# Fitting a nanobody to the C-terminal domain of MinC

How does a protein grip a surface that is partly oily and partly polar? At this site, on the septum formation inhibitor MinC C-terminal domain-containing protein from Campylobacterales, the strands carry valine, phenylalanine and methionine, while the adjoining loops are rich in acids, amides and glycine. A binder has to cover the hydrophobic groups while repaying the polar ones for any water it displaces.

Target sequence: MKVKQYSVKVFEINIESQSSFLTFMDKNIIMLKHYLIYLRGEITPAIEEYLNKNDITYTTRLSLSDTKHQDLVLKQSDLKIIDEIVRSGQDIKVASDLLILNRVNSGAKLQVEGNLIITGVVDGMIFCNGDFMLVKTSSKAMIVFNGVEIDGSLLQNKFNKIIFNGDEIIVTPIAKEPKWA

Starting nanobody: QVQLVESGGGLVQAGGSLRLSCAASGRTFNTFAMGWFRQAPGKEREIVGAIRNIGDKTYYADSVRGRVTISRDYAQNTVYLQMNSLKPEDTAVYYCAAQLRRSKGDTYGEEYFDYWGQGTQVTVSS

The predicted pose of the binder on its target:
């Protein structure tokens, strides 16, 4: 019998209402498929149907082995969420991963140590030292990723996945046509 | 074009403490990390430690771990090296350096630092 041990990042979602959860999932489904999803709160039949229909890997209980003197924090949420417009004059500095569910206005500045996902359009300045970003920028935006200013011509008004793979930075558009339009 | 100026060096007795400062100017907004290096007479320059620009993540060489602390004041664009329990073997010229881009493998080798200060002398007497 072979045994392997892995560390897994968990995307923890606290369900406050059915409608808000489903709206959040629809907006973020492409990103969420890359995480183990830990759900807290009431899972209604509609939510369960949505998760199964979209083949989402999730758990409602994260049971961790309890060992003495092992790191007692076997799982932690390392994600900050902002569900508001980031306004001109704001200077937001985050040591964790950051999810912004709105736009980032011109004159705003974000400094993020971790991974960054922004679902709205970015007009402001972004400094990110994470392993990846998922952003859509306008021509006004300035993006510095791991010390490298990203050429705006590569971003072109689309959602882009921008990755540091341990050696180089790779920019890939992720917008694609729905299968059954 | 990042300019770095070290200060705070001097003579200190063994067991003492000293805080070095590195004032940065120029286009510091796109630096990835700042580092402290040292070079004793007749030896190669070696890393003391480093601090990332965002989130204040630090690295310390094994030879100084537990005795030094790197911190940053973002408002003044200054990086500090606090050294405690100083030993005569800590005698060296100390350099501040700036790393513009994240390195392959997340290492802090001298070759990944693009800008250097002129250095400040630290002498630890017995």
């Amino acid at each position: 019998m072979k045994v392997k041990q892995y560390s897994v990042k968990v995307f923890e979602i606290n369900i406050e209402s059915q409608s808000s959860f489903l709206t959040f999932m629809d907006k973020n489904i492409i990103m969420l498929k890359h995480y183990l999803i830990y759900l807290r709160g009431e899972i209604t039949p509609a939510i369960e149907e949505y998760l199964n229909k979209n083949d989402i890997t999730y758990t409602t209980r994260l049971s961790l082995s309890d060992t003495k003197h092992q790191d007692l924090v076997l799982k932690q949420s390392d994600l900050k969420i902002i569900d508001e417009i980031v306004r001109s004059g704001q200077d937001i500095k985050v040591a964790s991963d950051l999810l912004i569910l709105n736009r980032v206005n011109s004159g705003a500045k974000l400094q993020v140590e971790g991974n960054l996902i922004i679902t709205g359009v970015v007009d402001g300045m972004i400094f990110c030292n994470g392993d990846f970003m998922l952003v859509k920028t306008s021509s006004k935006a300035m993006i510095v990723f791991n010390g490298v200013e990203i050429d705006g011509s590569l971003l072109q008004n689309k959602f882009n996945k921008i990755i540091f793979n341990g050696d180089e930075i790779i920019v890939t558009p992720i917008a694609k046509e729905p299968k059954w339009a | 074009q990042v300019q770095l100026v070290e200060s705070g060096g001097g003579l200190v007795q063994a067991g003492g403490s000293l805080r070095l400062s590195c004032a940065a100017s120029g286009r510091t907004f796109n630096t990835f990390a700042m580092g402290w290096f040292r070079q004793a007479p007749g030896k190669e320059r070696e890393i003391v430690g480093a601090i990332r620009n965002i989130g204040d993540k630090t690295y310390y060489a094994d030879s100084v771990r537990g005795r030094v602390t790197i911190s940053r004041d973002y408002a003044q664009n200054t990086v500090y090296l606090q050294m405690n329990s100083l030993k005569p073997e800590d005698t060296a010229v100390y350099y501040c350096a700036a790393q513009l881009r994240r390195s392959k493998g997340d290492t802090y080798g001298e070759e990944y630092f693009d800008y250097w200060g002129q250095g400040t002398q630290v002498t630890v007497s017995s």

All structures here are predictions, and each effect on binding is inferred from a computed assessment of the interface, not from measurement. Numbering runs sequentially along each chain and follows no antibody scheme. Every replacement is made in the nanobody, on the best design so far.

## Trial 1: isoleucine 54 to valine

Q: Ile54 in CDR2 nestles among the target's Lys93, Gln111, Val112, Glu113 and Phe127. What happens if it is one carbon smaller?

A: The replacement is predicted to weaken binding and is dropped. No reliable pose emerges, but valine may be too short to fill this space.

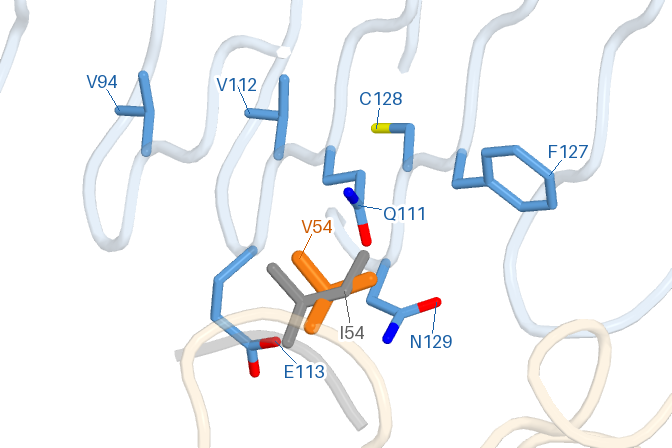
Isoleucine 54 to valine near the target's Gln111, Val112 and Phe127, with the old side chain gray, the new one orange and target residues blue. Throughout, dashed lines are the polar contacts of just the one model drawn; the discussion ignores those that don't recur across predictions.

## Trial 2: arginine 102 to valine

Q: Arg102 in CDR3 forms a salt bridge with the target's Asp131, hydrogen-bonds to Asn146 and the Gly130 backbone, and lies against Asn146 and Phe164. How does valine compare?

A: It underperforms badly in silico, and arginine stays. The complex cannot be modelled with confidence. Valine has neither charge nor side-chain donors, so it presumably leaves those polar partners unserved.

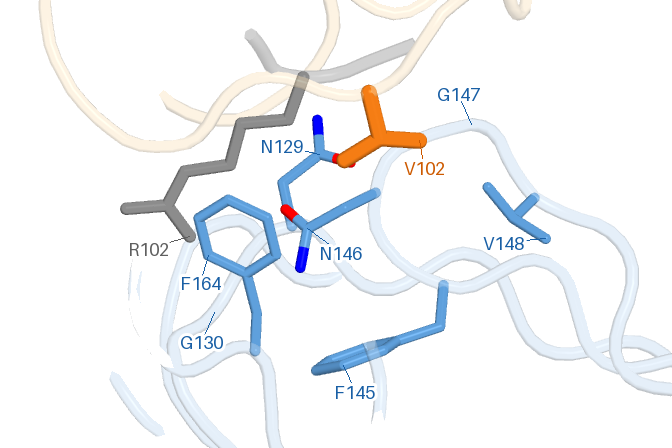
Arginine 102 to valine, overlaid on the earlier pose, near the target's Gly130, Asn146 and Phe164.

## Trial 3: phenylalanine 29 to tryptophan

Q: Phe29 in CDR1 rests on the target's Phe127 and Met142. What does a larger ring do?

A: Tryptophan is predicted to strengthen binding and is carried forward. It stays on Phe127, although the Met142 contact and a hydrogen bond from the nanobody's Tyr74 to the target's Lys93 disappear. The broader ring may cover this hydrophobic patch better, but the contacts alone do not explain the gain.

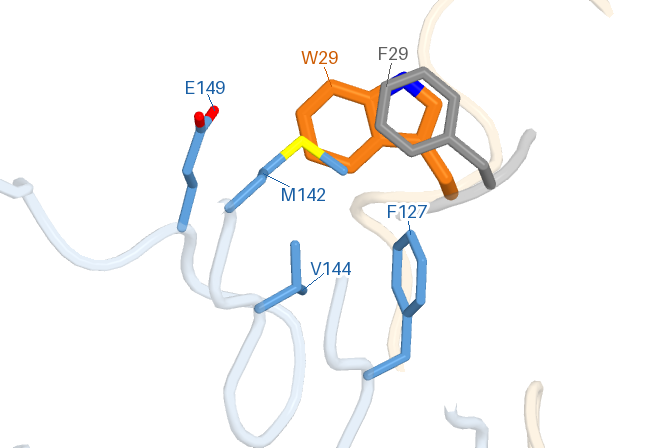
Phenylalanine 29 to tryptophan beside the target's Phe127 and Met142.

## Trial 4: phenylalanine 32 to valine, arginine 52 to serine, leucine 100 to phenylalanine

Q: Phe32 lies against the target's Asn129 and Asn146. Arg52 pairs with its Glu113 and bonds to the Asn129 backbone, while Leu100 grazes Asn146 and Gly147. What follows when all three change?

A: Predicted binding weakens sharply, and the set is discarded. There is no dependable pose. Losing a ring and a charge could both matter, but this trial cannot apportion blame.

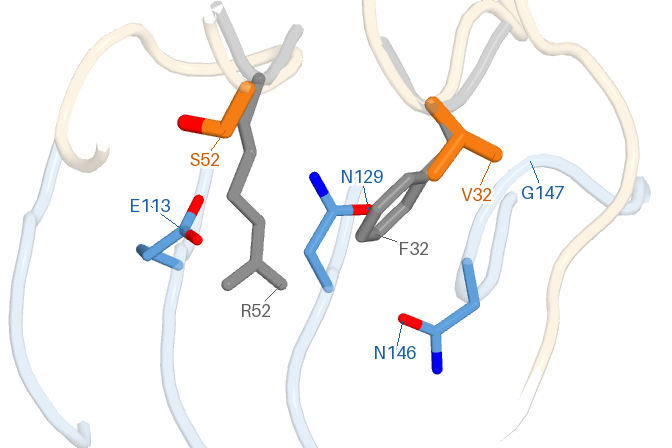
Phenylalanine 32 to valine and arginine 52 to serine, overlaid on the earlier pose, near the target's Glu113, Asn129 and Asn146.

## Trial 5: arginine 102 to phenylalanine

Q: Arg102 touches the target's Phe164 as well as Gly130, Asp131 and Asn146. How does an aromatic ring fare there?

A: It underperforms by a wide margin in silico and is not kept. The pose becomes uncertain. A ring might suit Phe164, but it cannot pair with Asp131, which suggests that bulk alone is insufficient.

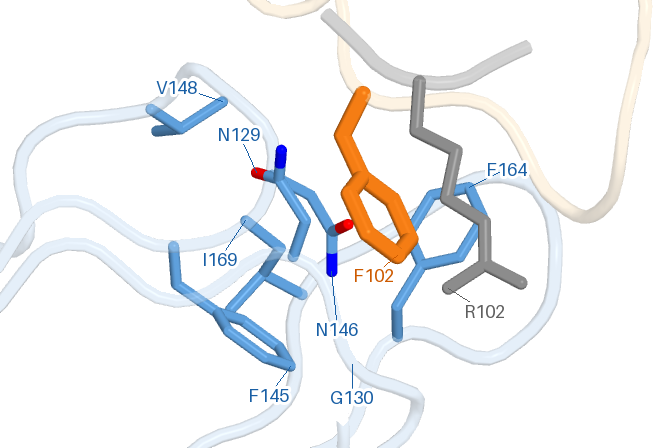
Arginine 102 to phenylalanine, overlaid on the earlier pose, near the target's Gly130, Asn146 and Phe164.

## Trial 6: glycine 55 to valine

Q: Gly55 in CDR2 only brushes the target's Glu113. What comes of giving it a side chain?

A: Valine outperforms glycine in silico and joins the design. It settles against the target's Ala95 and Glu113, probably covering surface that glycine leaves bare. Nearby, the backbone of the nanobody's Ile54 gains a hydrogen bond to the target's Lys93, while Arg52 loses its bond to the target's Asn129 backbone.

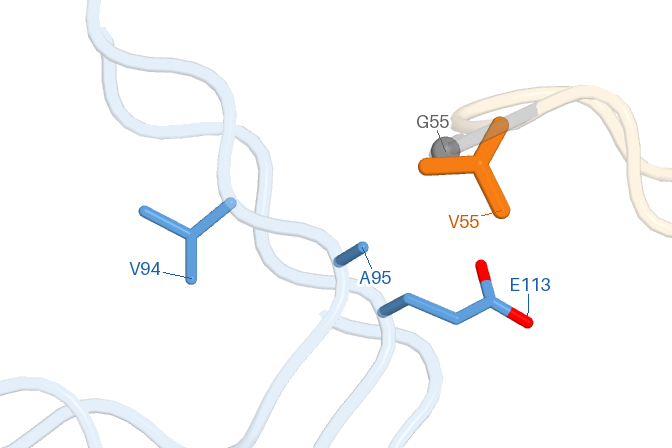
Glycine 55 to valine beside the target's Ala95 and Glu113.

## Trial 7: arginine 52 to tyrosine, asparagine 53 to tyrosine, valine 55 to isoleucine

Q: Arg52 forms a salt bridge with the target's Glu113, Asn53 hydrogen-bonds to its Asn129, and Val55 contacts its Ala95 and Glu113. How does CDR2 respond to these replacements?

A: Together they are predicted to weaken binding greatly, and none is retained. No trustworthy pose remains. Lost charge or crowding could be responsible, and no single replacement can be picked out.

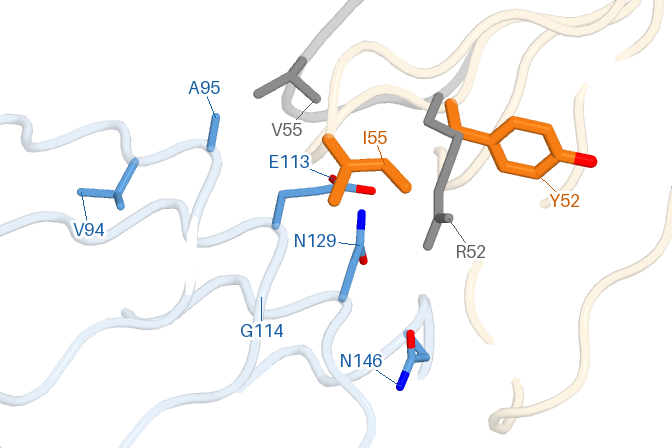
Valine 55 to isoleucine and arginine 52 to tyrosine, overlaid on the earlier pose, near the target's Ala95, Glu113 and Asn129.

## Trial 8: phenylalanine 32 to asparagine

Q: Phe32 in CDR1 leans on the amides of the target's Asn129 and Asn146. What if it becomes an amide too?

A: The variant underperforms severely in silico, so phenylalanine remains. The modelling finds no convincing pose. Polar neighbours need not call for a polar partner: the ring probably offers a broad, flat surface that asparagine cannot.

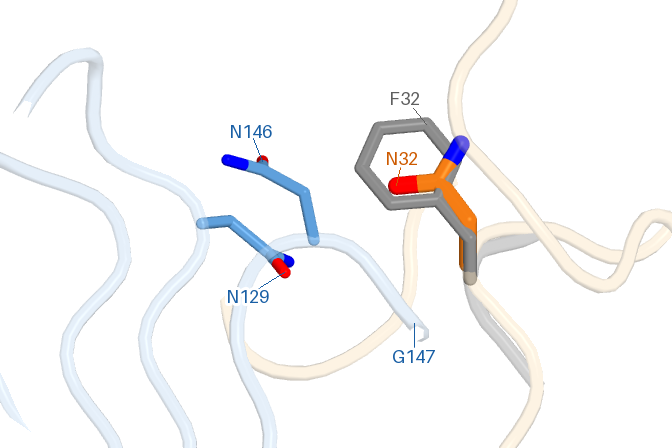
Phenylalanine 32 to asparagine, overlaid on the earlier pose, near the target's Asn129 and Asn146.

## Trial 9: lysine 57 to histidine, glycine 105 to aspartate, glycine 109 to serine

Q: Lys57 skims the target's Glu113, Gly105 makes a backbone-to-backbone hydrogen bond with its Gly166, and Gly109 has no consistent contact. What is the combined effect?

A: The set is predicted to strengthen binding, and all three go forward. His57 hydrogen-bonds to Glu113, Asp105 keeps the backbone bond, and Ser109 still has no regular partner. The new bond may help, as might a stiffer CDR3 with fewer glycines, but the credit cannot be divided.

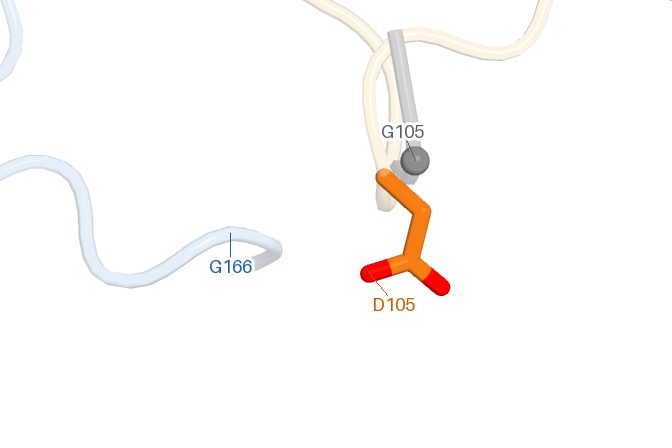
Glycine 105 to aspartate beside the target's Gly166.

## Trial 10: arginine 52 to serine

Q: Arg52 holds its salt bridge with the target's Glu113, which now also bonds to the nanobody's His57. What does serine alone do at position 52?

A: Predicted binding falls steeply, and arginine stays. Ser52 hardly reaches Glu113, and the His57 bond vanishes too. A long, positive side chain seems to secure this corner, consistent with both combinations that remove it.

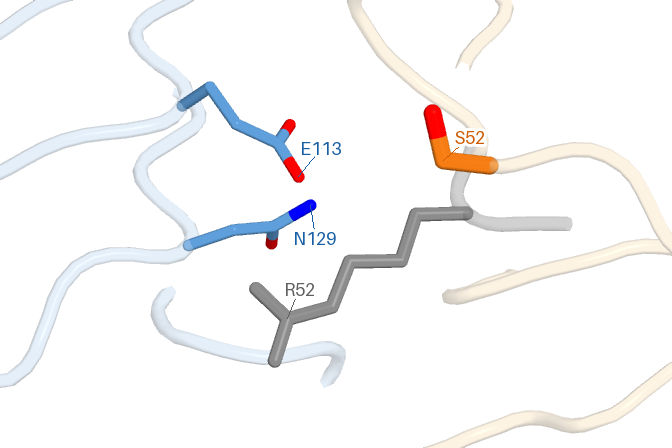
Arginine 52 to serine near the target's Glu113 and Asn129.

## Trial 11: glutamine 99 to methionine

Q: Gln99 in CDR3 has no persistent contact with the target. Does its identity matter?

A: Methionine outperforms glutamine in silico and is adopted. It makes no lasting contact either, so the interface offers no explanation. An effect on the loop's own shape is possible.

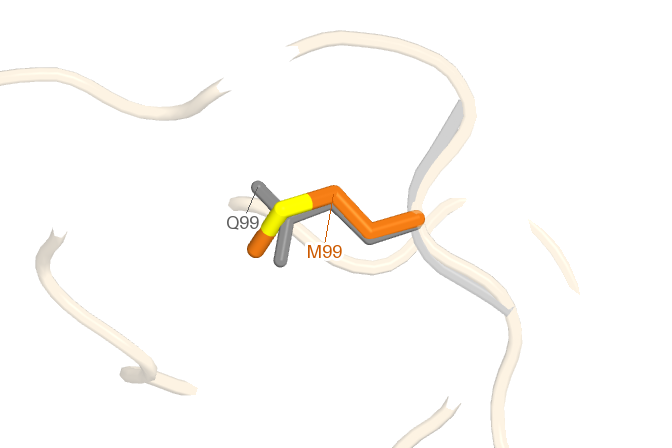
Glutamine 99 to methionine, with the old binder overlaid on the new pose and no target residue close enough to draw.

## Trial 12: isoleucine 54 to glutamate

Q: Ile54 now sits against the target's Gln111, Val112, Phe127 and Asn129, with its backbone bonded to Lys93. What does an acid do near that lysine?

A: Glutamate is predicted to weaken binding drastically and is set aside. It yields no credible pose. The space appears to need close hydrophobic filling, and burying a charge near the target's Glu113 would probably add to the cost.

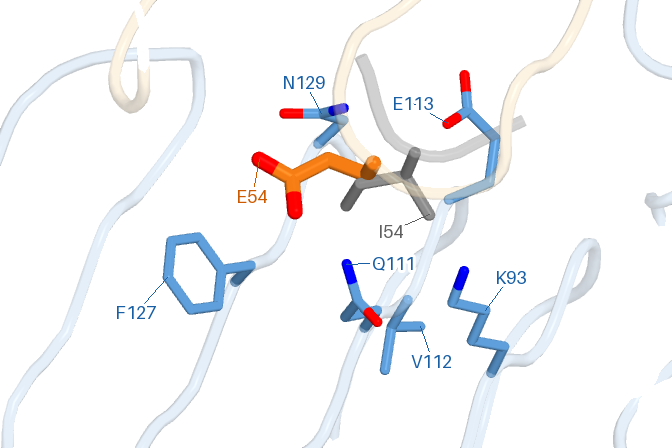
Isoleucine 54 to glutamate near the target's Lys93, Val112, Glu113 and Phe127.

## Trial 13: phenylalanine 32 to tyrosine, leucine 100 to isoleucine, arginine 101 to tyrosine

Q: Phe32 contacts the target's Asn129 and Asn146, Leu100 just reaches its Gly147, and Arg101 lies on its Val148. How do these three replacements fare together?

A: They underperform heavily in silico and are abandoned. Locally little is lost: Tyr32 keeps the same partners, Ile100 grazes Asn146 and Gly147, and Tyr101 covers Gly147 and Val148. The nanobody's Lys104 even gains contact with the target's Gly166. However, its Ile54, His57 and Arg102 lose hydrogen bonds to the target's Lys93, Glu113 and Asn146, respectively. The whole binder may shift slightly, though the responsible replacement is unknown.

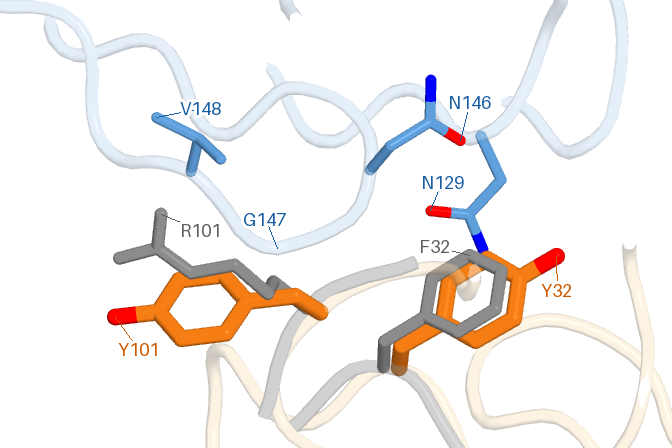
Arginine 101 to tyrosine and phenylalanine 32 to tyrosine near the target's Asn129, Asn146, Gly147 and Val148.

## Trial 14: phenylalanine 32 to alanine

Q: Phe32 still covers the target's Asn129 and Asn146. What happens with only a methyl group there?

A: Alanine brings a large drop in predicted binding and is rejected. The binder cannot be placed reliably. As with asparagine, removing the ring probably leaves a gap in the interface.

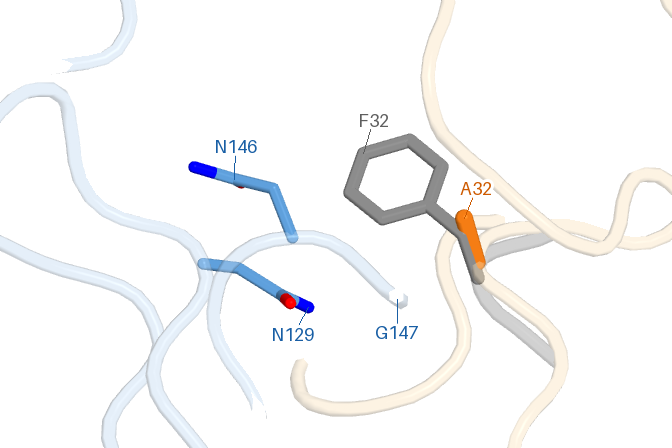
Phenylalanine 32 to alanine, overlaid on the earlier pose, near the target's Asn129 and Asn146.

## Trial 15: arginine 102 to asparagine

Q: Arg102 engages the target's Gly130, Asp131, Asn146 and Phe164. How does a neutral hydrogen-bond donor compare?

A: Asparagine underperforms greatly in silico, leaving arginine in place. Again the pose is unresolved. Taken with valine and phenylalanine, this suggests that the position needs reach, positive charge and donors together.

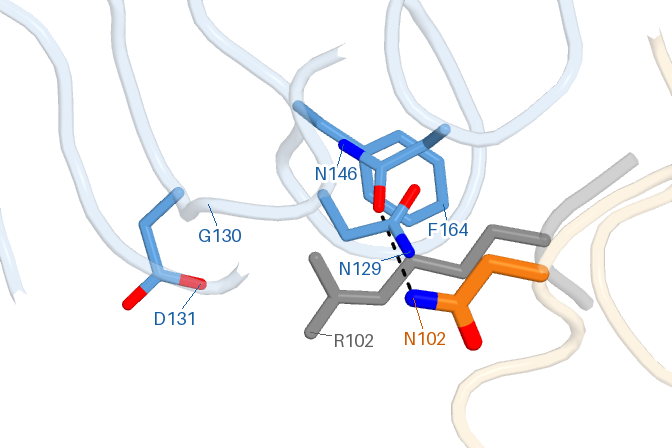
Arginine 102 to asparagine near the target's Gly130, Asp131, Asn146 and Phe164.

## Trial 16: isoleucine 54 to valine

Q: Ile54, with Val55 and His57 now nearby, contacts the target's Gln111, Val112, Phe127 and Asn129 and bonds to its Lys93. How does valine fare in this setting?

A: It is predicted to weaken binding substantially, and isoleucine stays. Val54 keeps the other contacts but loses Phe127. Elsewhere, the nanobody's Arg52 gains packing against the target's Glu113, and its Tyr74 and Arg102 gain bonds to the target's Lys93 and Asn129 backbone, respectively. These do not compensate, so isoleucine's reach to Phe127 probably matters.

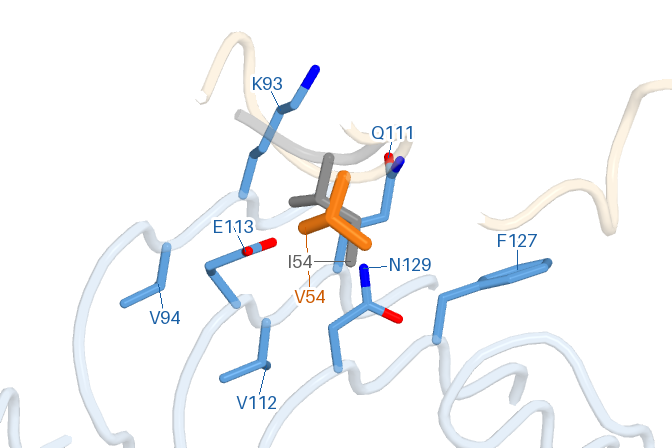
Isoleucine 54 to valine near the target's Gln111, Val112, Phe127 and Asn129.

## Trial 17: aspartate 105 to asparagine

Q: Asp105 shares a backbone hydrogen bond with the target's Gly166. What does removing its charge do?

A: Predicted binding is essentially unchanged, and aspartate is retained. Asn105 makes the same bond, as glycine does in the starting design, so the charge seems to contribute little.

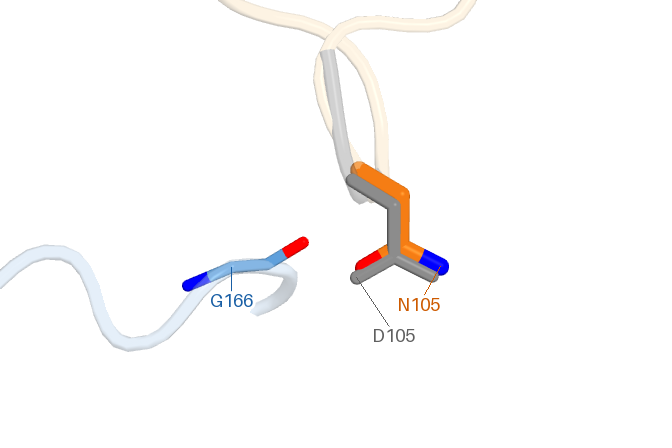
Aspartate 105 to asparagine beside the target's Gly166.

## Trial 18: asparagine 30 to histidine

Q: Asn30 in CDR1 makes glancing contact with the target's Gly147. What difference does histidine make?

A: The two perform about equally in silico, so asparagine stays. His30 only brushes Gly147 and the target's Glu149, probably too lightly to matter.

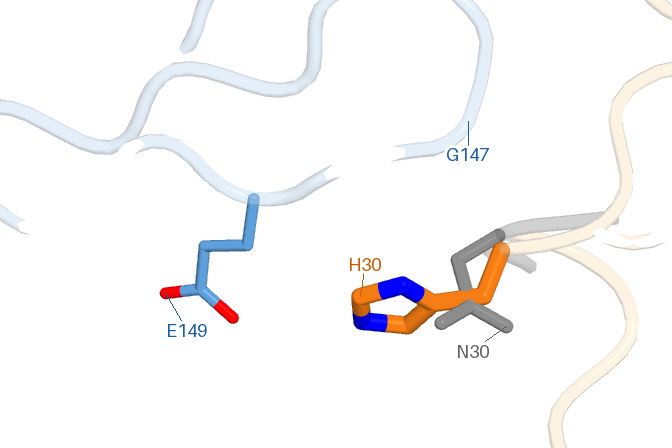
Asparagine 30 to histidine near the target's Gly147 and Glu149.

## What this target wants from a binder

The best design overall comes from trial 11. It carries Trp29, Val55, His57, Met99, Asp105 and Ser109, has a confidently modelled interface, and far outperforms the starting nanobody in silico.

Final sequence: QVQLVESGGGLVQAGGSLRLSCAASGRTWNTFAMGWFRQAPGKEREIVGAIRNIVDHTYYADSVRGRVTISRDYAQNTVYLQMNSLKPEDTAVYYCAAMLRRSKDDTYSEEYFDYWGQGTQVTVSS

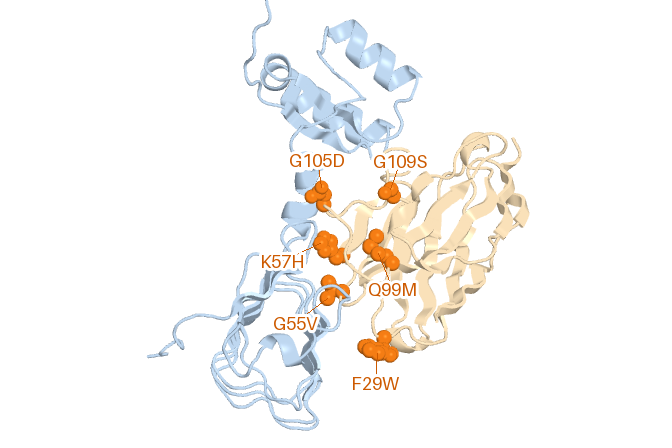
The final complex, with the target pale blue, the binder pale orange and side chains that differ from the start as orange spheres.

The predictions favor long, positive side chains facing the target's acidic loops. The nanobody's Arg52 pairs with Glu113, and its Arg102 pairs with Asp131 while also engaging Gly130, Asn146 and Phe164.

They also favor closely fitted hydrophobic groups. The nanobody's Ile54 reaches the target's Val112 and Phe127, Val55 covers Ala95, and Phe32 lies across Asn129 and Asn146. Trp29 rests on the target's Phe127 and, in the final model, Met142 as well.

Hydrogen bonds from the nanobody's Asn53 and His57 to the target's Asn129 and Glu113 support this core, though neither is tested alone. Position 105 bonds through its backbone and accepts either aspartate or asparagine, and peripheral position 30 tolerates histidine.

The predictions argue against neutralizing either of the two arginines, shortening or charging position 54, and removing the ring at position 32. They also warn against judging by added contacts alone, since a variant can gain some and still be predicted to bind much more weakly.